Student: The target is a pyridoxamine 5'-phosphate oxidase family protein from Saccharopolyspora. Its sequence is: MALSAQEREQFLAEPHTGSLAVAWTNGRAPMTVPIWYHYSPGEELWISTGAQSRKAEAIRAAGRFSLLAQRIEPTVRYVSVEGPVTRIEAGSEEASRRMAERYLPPEAAANFVEYERTELGEHVTIYMRPEHWLSAEMGSF

The starting design is an 82-residue minibinder: GREEEIRRLLALVEALREVNPQKAAAATEGRVEDVLRDIEDGKDEELSDEEIADALGLVERFVERVLSEEEREQVARALARR

Predicted complex (target, then binder):
Amino acid sequence: MALSAQEREQFLAEPHTGSLAVAWTNGRAPMTVPIWYHYSPGEELWISTGAQSRKAEAIRAAGRFSLLAQRIEPTVRYVSVEGPVTRIEAGSEEASRRMAERYLPPEAAANFVEYERTELGEHVTIYMRPEHWLSAEMGSF
Amino acid sequence: GREEEIRRLLALVEALREVNPQKAAAATEGRVEDVLRDIEDGKDEELSDEEIADALGLVERFVERVLSEEEREQVARALARR
């Protein structure tokens, strides 16, 4: 059973580990990898990645990507959303903190933000406008 | 040697994925992800020694700095199980 618009937005707003899918330019099937994502209902979805990562290159070349979020407990449910990239910004400590606090408790989030600042180098924040949705509530096993 | 570092990297990533998949996603993002992909694609000859050491060091520092003490203990136990 598909989710209502409100239900799918609320599900995506929960901090699930996302599955990113983006077209390759090399003729291979889409790159599909786990990723942290940020989403609030009614707003653009965004991700952060190294400015020179192959993921960032593929997204720039394709101009769009898909994000799948799913769970298996208490019931099996997924939401998939896709759309165009609307902007790419230089990474910031504020963006890093918002992402880290979504997935980590406060002390670990602060440690991750510092780790990111000191170790990971230049990164970008990539925004996508959700345009096409697919979802299902599938019940418990 | 570089072979030992590759083995250590893969073992550590596997242990981290077992302990906390959401944190593993963050720890293996970006250039770590690109190194892991090259290894899985059989292209480890195209990686420099520095790229391998960098990826290993990044994951090691993530484990040290971002995981809780309990999670670090769980990673250590997972590594000991081989």

What is the site like?

Tutor: It spans strands, loops and helices. The target offers nonpolar surfaces around W24, M31 and V33 and around W36, F112 and Y115, along with positive R28, R54 and K55 and negative E119. All structures and outcomes here come from comparing computer-predicted interfaces, and none is measured. Each candidate is judged against the reference, meaning the best design so far.

Student: What happens with L58F, in the binder's fourth helix?

Tutor: It comes out far behind in the prediction. L58 lies against target E119 and L120, and its backbone hydrogen-bonds to Y115. With phenylalanine the binder has no reliable placement, so it is only an inference that the ring is too bulky here.

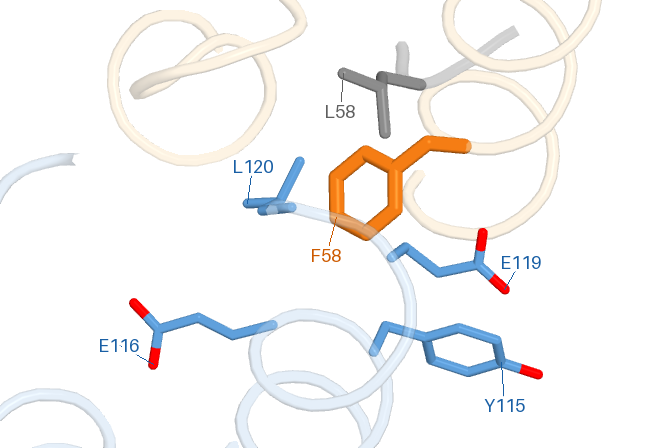
Binder replacement L58F, with the old side chain gray, the new one orange, and target Y115, E116, E119 and L120 blue. The close-ups each come from a single predicted structure, whose polar contacts are dashed; only those that persist from model to model count as bonds in the text.

Student: And D34E, in the binder's third helix?

Tutor: The calculation strongly disfavors it. D34 rests against target R54 and hydrogen-bonds to its backbone. Glutamate keeps the charge but adds a carbon, which may spoil that close fit. The complex is too uncertain to show new contacts.

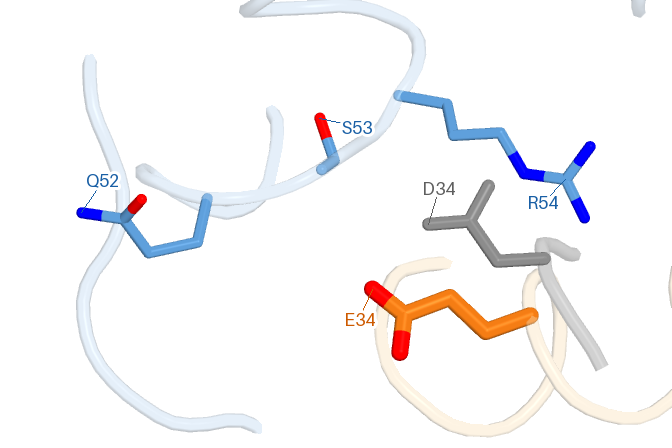
Binder replacement D34E beside target Q52, S53 and R54.

Student: What about Q22Y, in the binder's second helix?

Tutor: This candidate is expected to be a much weaker binder. Q22 hydrogen-bonds to the backbone of target P15 and, through its own backbone, to W36. Tyrosine merely leans on T17, apparently a poor exchange. Elsewhere, binder R37 loses contact with target W24, and binder D41 its salt bridge to R28.

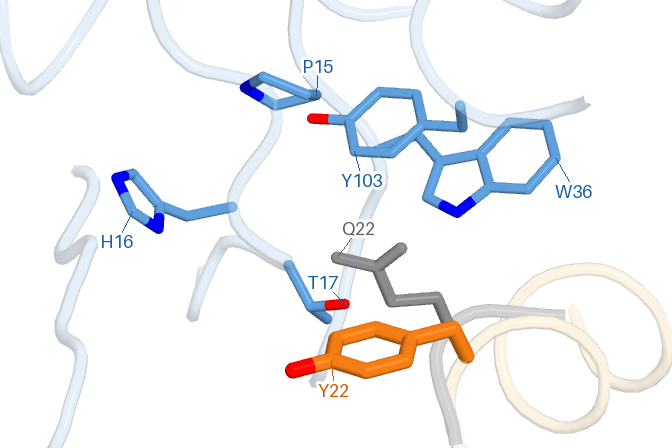
Binder replacement Q22Y among target P15, H16, T17, W36 and Y103.

Student: How does D41P fare, in the third helix?

Tutor: It falls far behind in the prediction. Binder D41 pairs with target R28, whereas the proline version cannot be placed with confidence. Proline removes the charge and tends to disrupt helices, and either could be responsible.

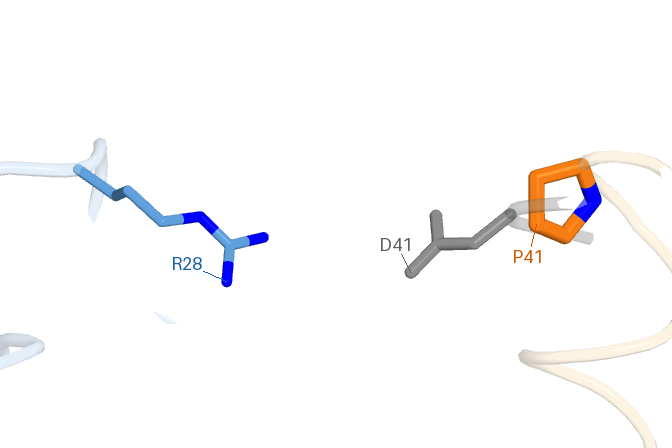
Binder replacement D41P near target R28.

Student: What does V66L do, in the fourth helix?

Tutor: It comes out far ahead in the prediction and becomes the reference. Binder V66 touches target F112 and Y115; leucine keeps both and also reaches N111. The longer side chain plausibly covers this surface better, although binder R65 gives up its backbone hydrogen bond to N111.

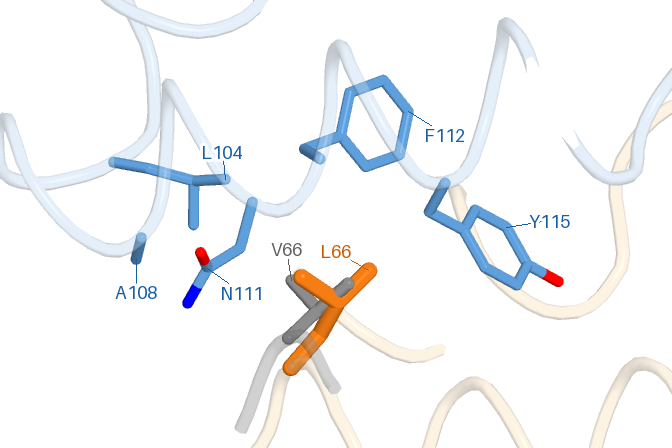
Binder replacement V66L with target L104, A108, N111, F112 and Y115.

Student: With L66 carried forward, what about N20S, in a binder loop?

Tutor: The calculation disfavors it by a wide margin. Neither asparagine nor serine keeps a consistent contact with the target, so the contacts do not explain this result.

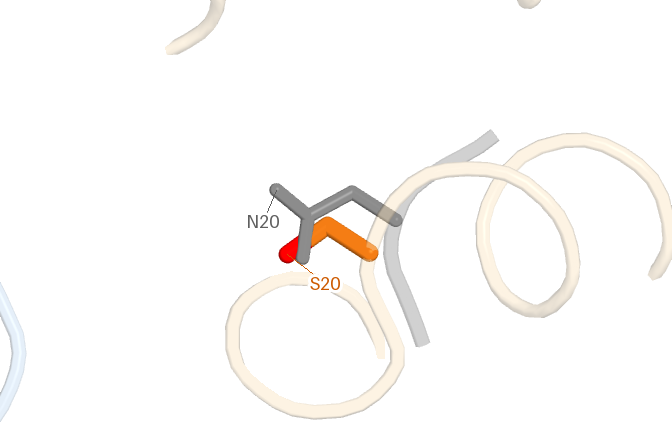
Binder replacement N20S, with no target residue near enough to draw.

Student: And E33T, in the third helix?

Tutor: A much weaker binder is expected. Binder E33 lies against target V33 while forming a salt bridge with K55. Threonine is short and neutral, and probably cannot do both jobs, though there is no trustworthy arrangement of this complex to inspect.

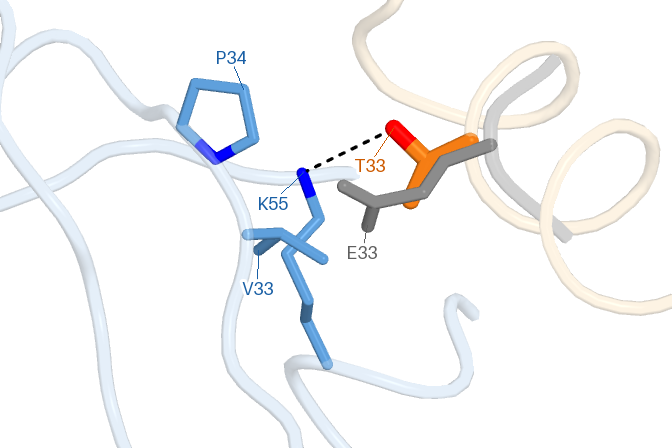
Binder replacement E33T beside target V33, P34 and K55.

Student: What comes of R37F, in the same helix?

Tutor: It is favored by the calculation and joins L66 in the new reference. Binder R37 touches target W24 and M31 but puts a positive charge near R54. Phenylalanine keeps those nonpolar contacts and adds V33. Both the added packing and the relief of charge repulsion may help.

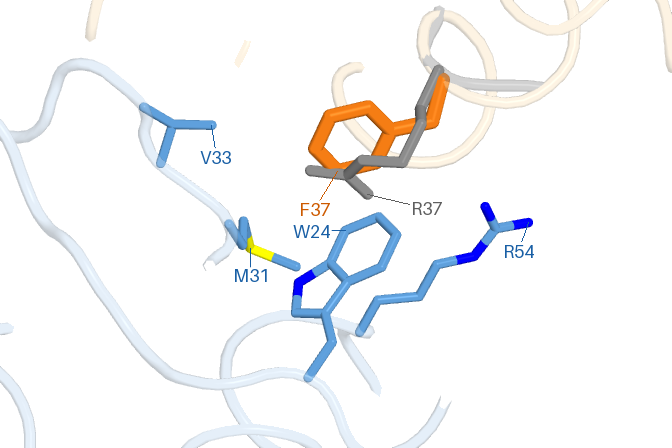
Binder replacement R37F among target W24, M31, V33 and R54.

Student: How about E29D, in the loop before that helix?

Tutor: It comes out about level in the prediction, so the reference keeps E29. Both acids hydrogen-bond to target T49 and pair with K55. The shorter aspartate gives up packing against T49, which seems to matter little while the polar links survive.

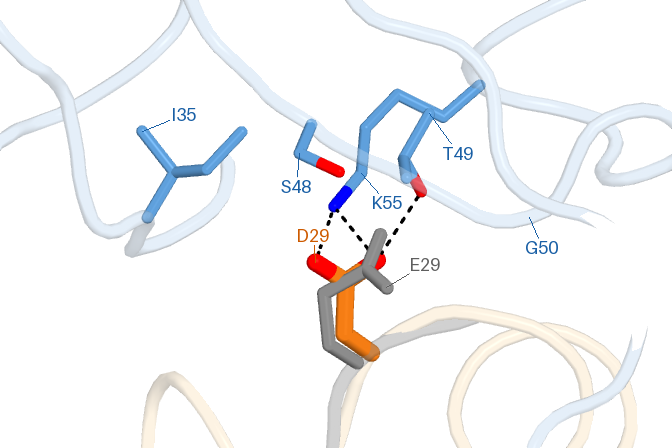
Binder replacement E29D with target I35, S48, T49, G50 and K55.

Student: What does D38K do, in the third helix?

Tutor: The prediction puts it far behind. Binder D38 forms a salt bridge with target R54, while lysine finds no lasting partner, as one might expect after reversing a charge opposite an arginine. A hydrogen bond that binder Q22 makes to target T17 in the reference also disappears.

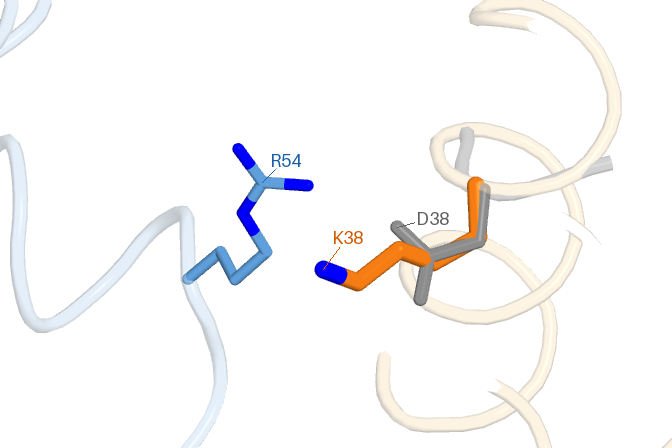
Binder replacement D38K near target R54.

Student: And G30Y, in the loop next to binder E29?

Tutor: It is expected to be a weaker binder. Glycine only grazes target T49, S53 and K55. Tyrosine presses against T49, G50, L120 and H123 and hydrogen-bonds to E116, but binder E29 loses both its hydrogen bond and its packing with T49. The ring may gain its contacts by crowding out a useful neighbor.

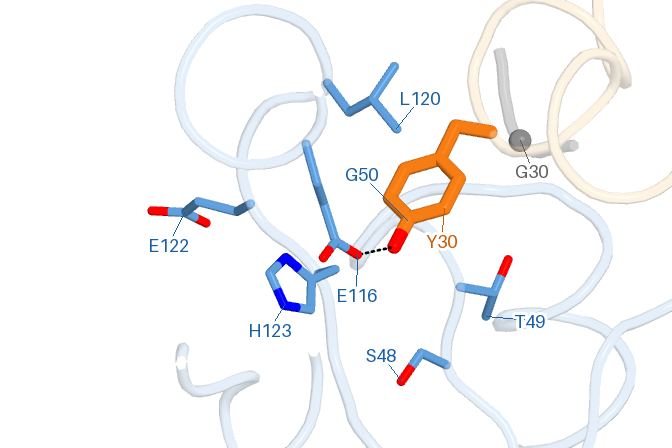
Binder replacement G30Y with target residues including T49, G50, E116, L120 and H123.

Student: What happens with L66V, restoring the binder's original valine?

Tutor: The calculation has no clear preference, and L66 stays. Leucine touches target N111, F112 and Y115; valine now touches L104 and F112, and binder R65 regains its backbone hydrogen bond to N111. Leucine's large earlier advantage does not reappear with F37 present, which suggests that it depends on the rest of the design.

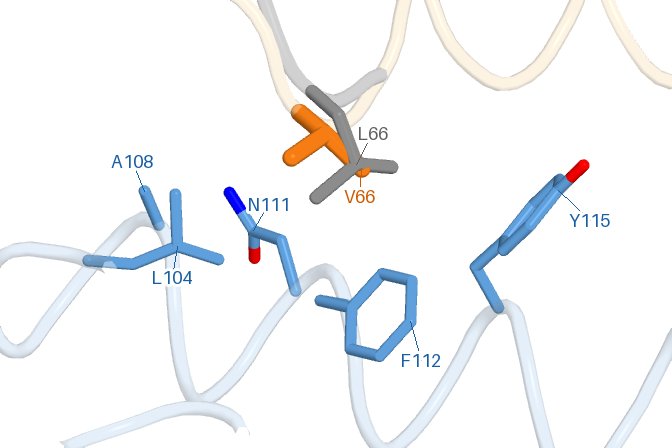
Binder replacement L66V with target L104, A108, N111, F112 and Y115.

Student: What about I52V, also in the fourth helix?

Tutor: Predicted binding is essentially unchanged, and the reference retains I52. Neither side chain steadily engages the target, which may be why trimming a carbon makes so little difference.

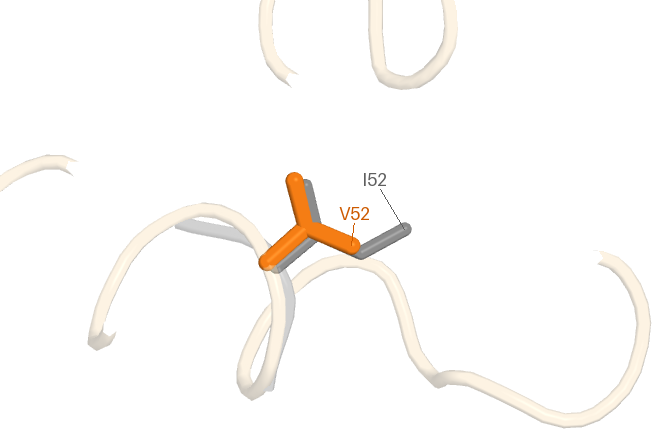
Binder replacement I52V, with no target residue close enough to show.

Student: How does D34E fare on the present reference?

Tutor: Again it is strongly disfavored by the calculation. Like aspartate, glutamate touches target R54 and bonds to its backbone. It adds contact with S53, plus a salt bridge and a hydrogen bond from its own backbone to R54. Yet binder Q22 loses its bond to target T17, and binder E33 its contact with target V33. Accommodating the longer acid may shift the wider interface.

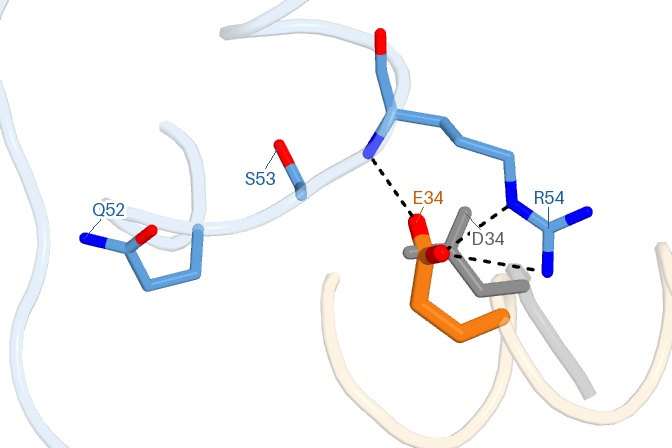
Binder replacement D34E alongside target Q52, S53 and R54.

Student: And F62H, in the fourth helix?

Tutor: That candidate lands far behind in the prediction. Binder F62 sits against target F112 and Y115, while the smaller, more polar histidine keeps only F112, so this aromatic surface seems to prefer a nonpolar ring. Binder E29 gains a hydrogen bond to the backbone of target G50, but the bonds from binder Q22 to T17 and from binder R31 to the L120 backbone are lost.

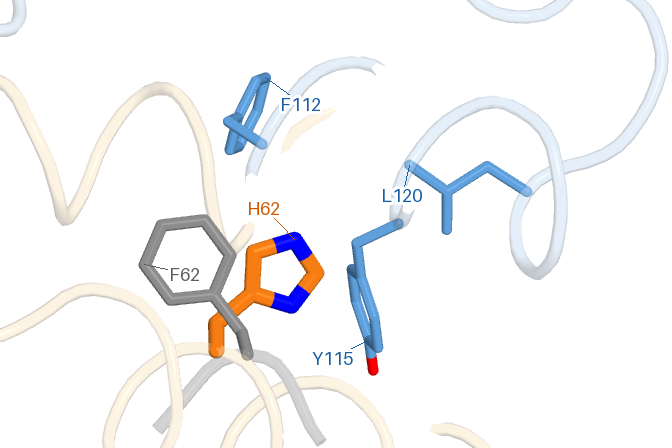
Binder replacement F62H beside target F112, Y115 and L120.

Student: What does A25G do, in the second helix?

Tutor: It is expected to make a far weaker binder. The methyl group of binder A25 rests on target P34, and glycine holds no contact. Binder Q22 also loses its hydrogen bonds to target P15 and W36 and its packing with Y103. Glycine may both leave a gap and loosen the helix.

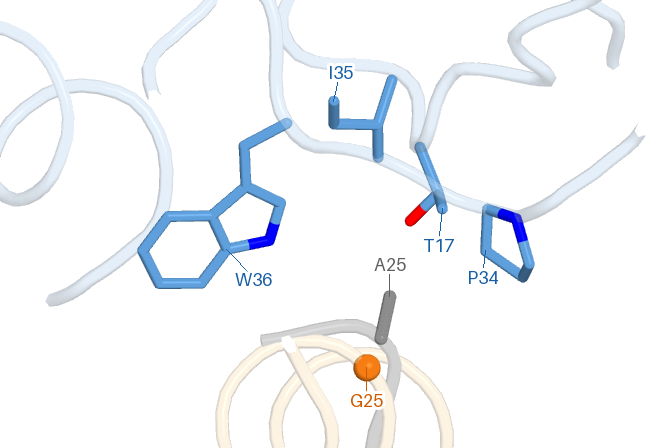
Binder replacement A25G near target T17, P34, I35 and W36.

Student: How about F37K, in the third helix?

Tutor: The calculation heavily disfavors it. Binder F37 covers target W24, M31 and V33, whereas lysine only brushes R54, and binder D41 loses its salt bridge to R28. Together with the arginine comparison, this suggests that a nonpolar ring suits the patch better than a positive charge.

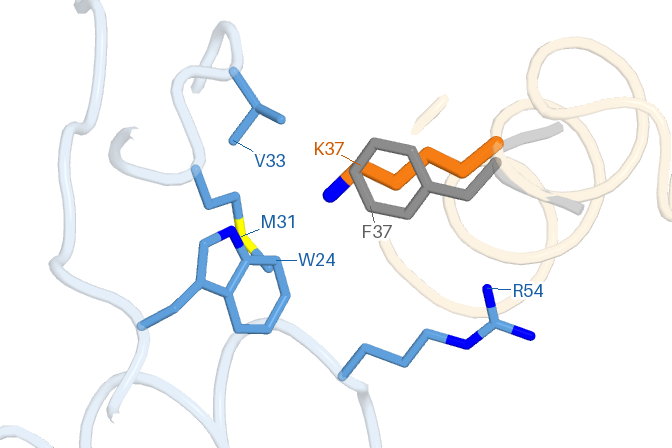
Binder replacement F37K among target W24, M31, V33 and R54.

Student: Which design is best overall?

Tutor: The one carrying V66L and R37F, which comes out far ahead of the start and has a confidently predicted interface. Its sequence is: GREEEIRRLLALVEALREVNPQKAAAATEGRVEDVLFDIEDGKDEELSDEEIADALGLVERFVERLLSEEEREQVARALARR

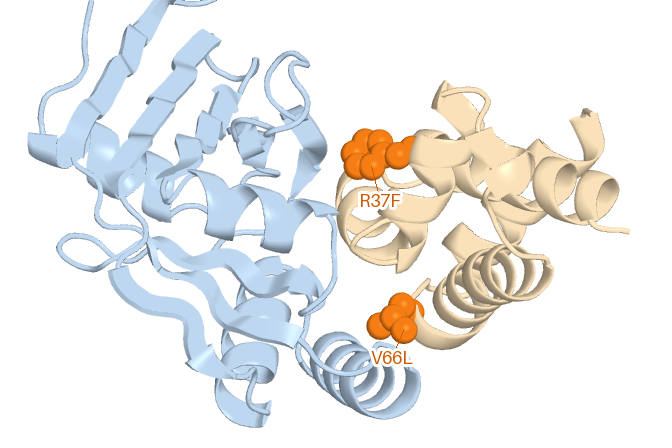
The whole final complex, with the target pale blue, the binder pale orange, and the changed side chains F37 and L66 as orange spheres.

Student: So what does this target want from a binder?

Tutor: The predictions favor nonpolar side chains of suitable size on its nonpolar patches: binder F37 against target W24, M31 and V33, and binder F62 against target F112 and Y115. They prefer leucine to phenylalanine at binder position 58 and alanine to glycine at 25. With F37 present, either leucine or valine serves at 66.

Around that packing, they favor binder Q22 for its hydrogen bonds, and acids facing the target's positive residues: binder E29 and E33 toward K55, D34 and D38 toward R54, and D41 toward R28. Position 29 accepts either acid, while 34 calls for the shorter aspartate. Binder R31, R61 and R65 engage target E119 in the model, though no replacement tests them.

The calculations disfavor positive charge at binder positions 37 and 38, tyrosine at 22 and 30, threonine at 33, proline at 41 and histidine at 62. They also favor keeping N20, despite its lack of a steady target contact. Extra contacts at one residue, as with Y30 or E34, can leave a design behind in the prediction when contacts elsewhere give way.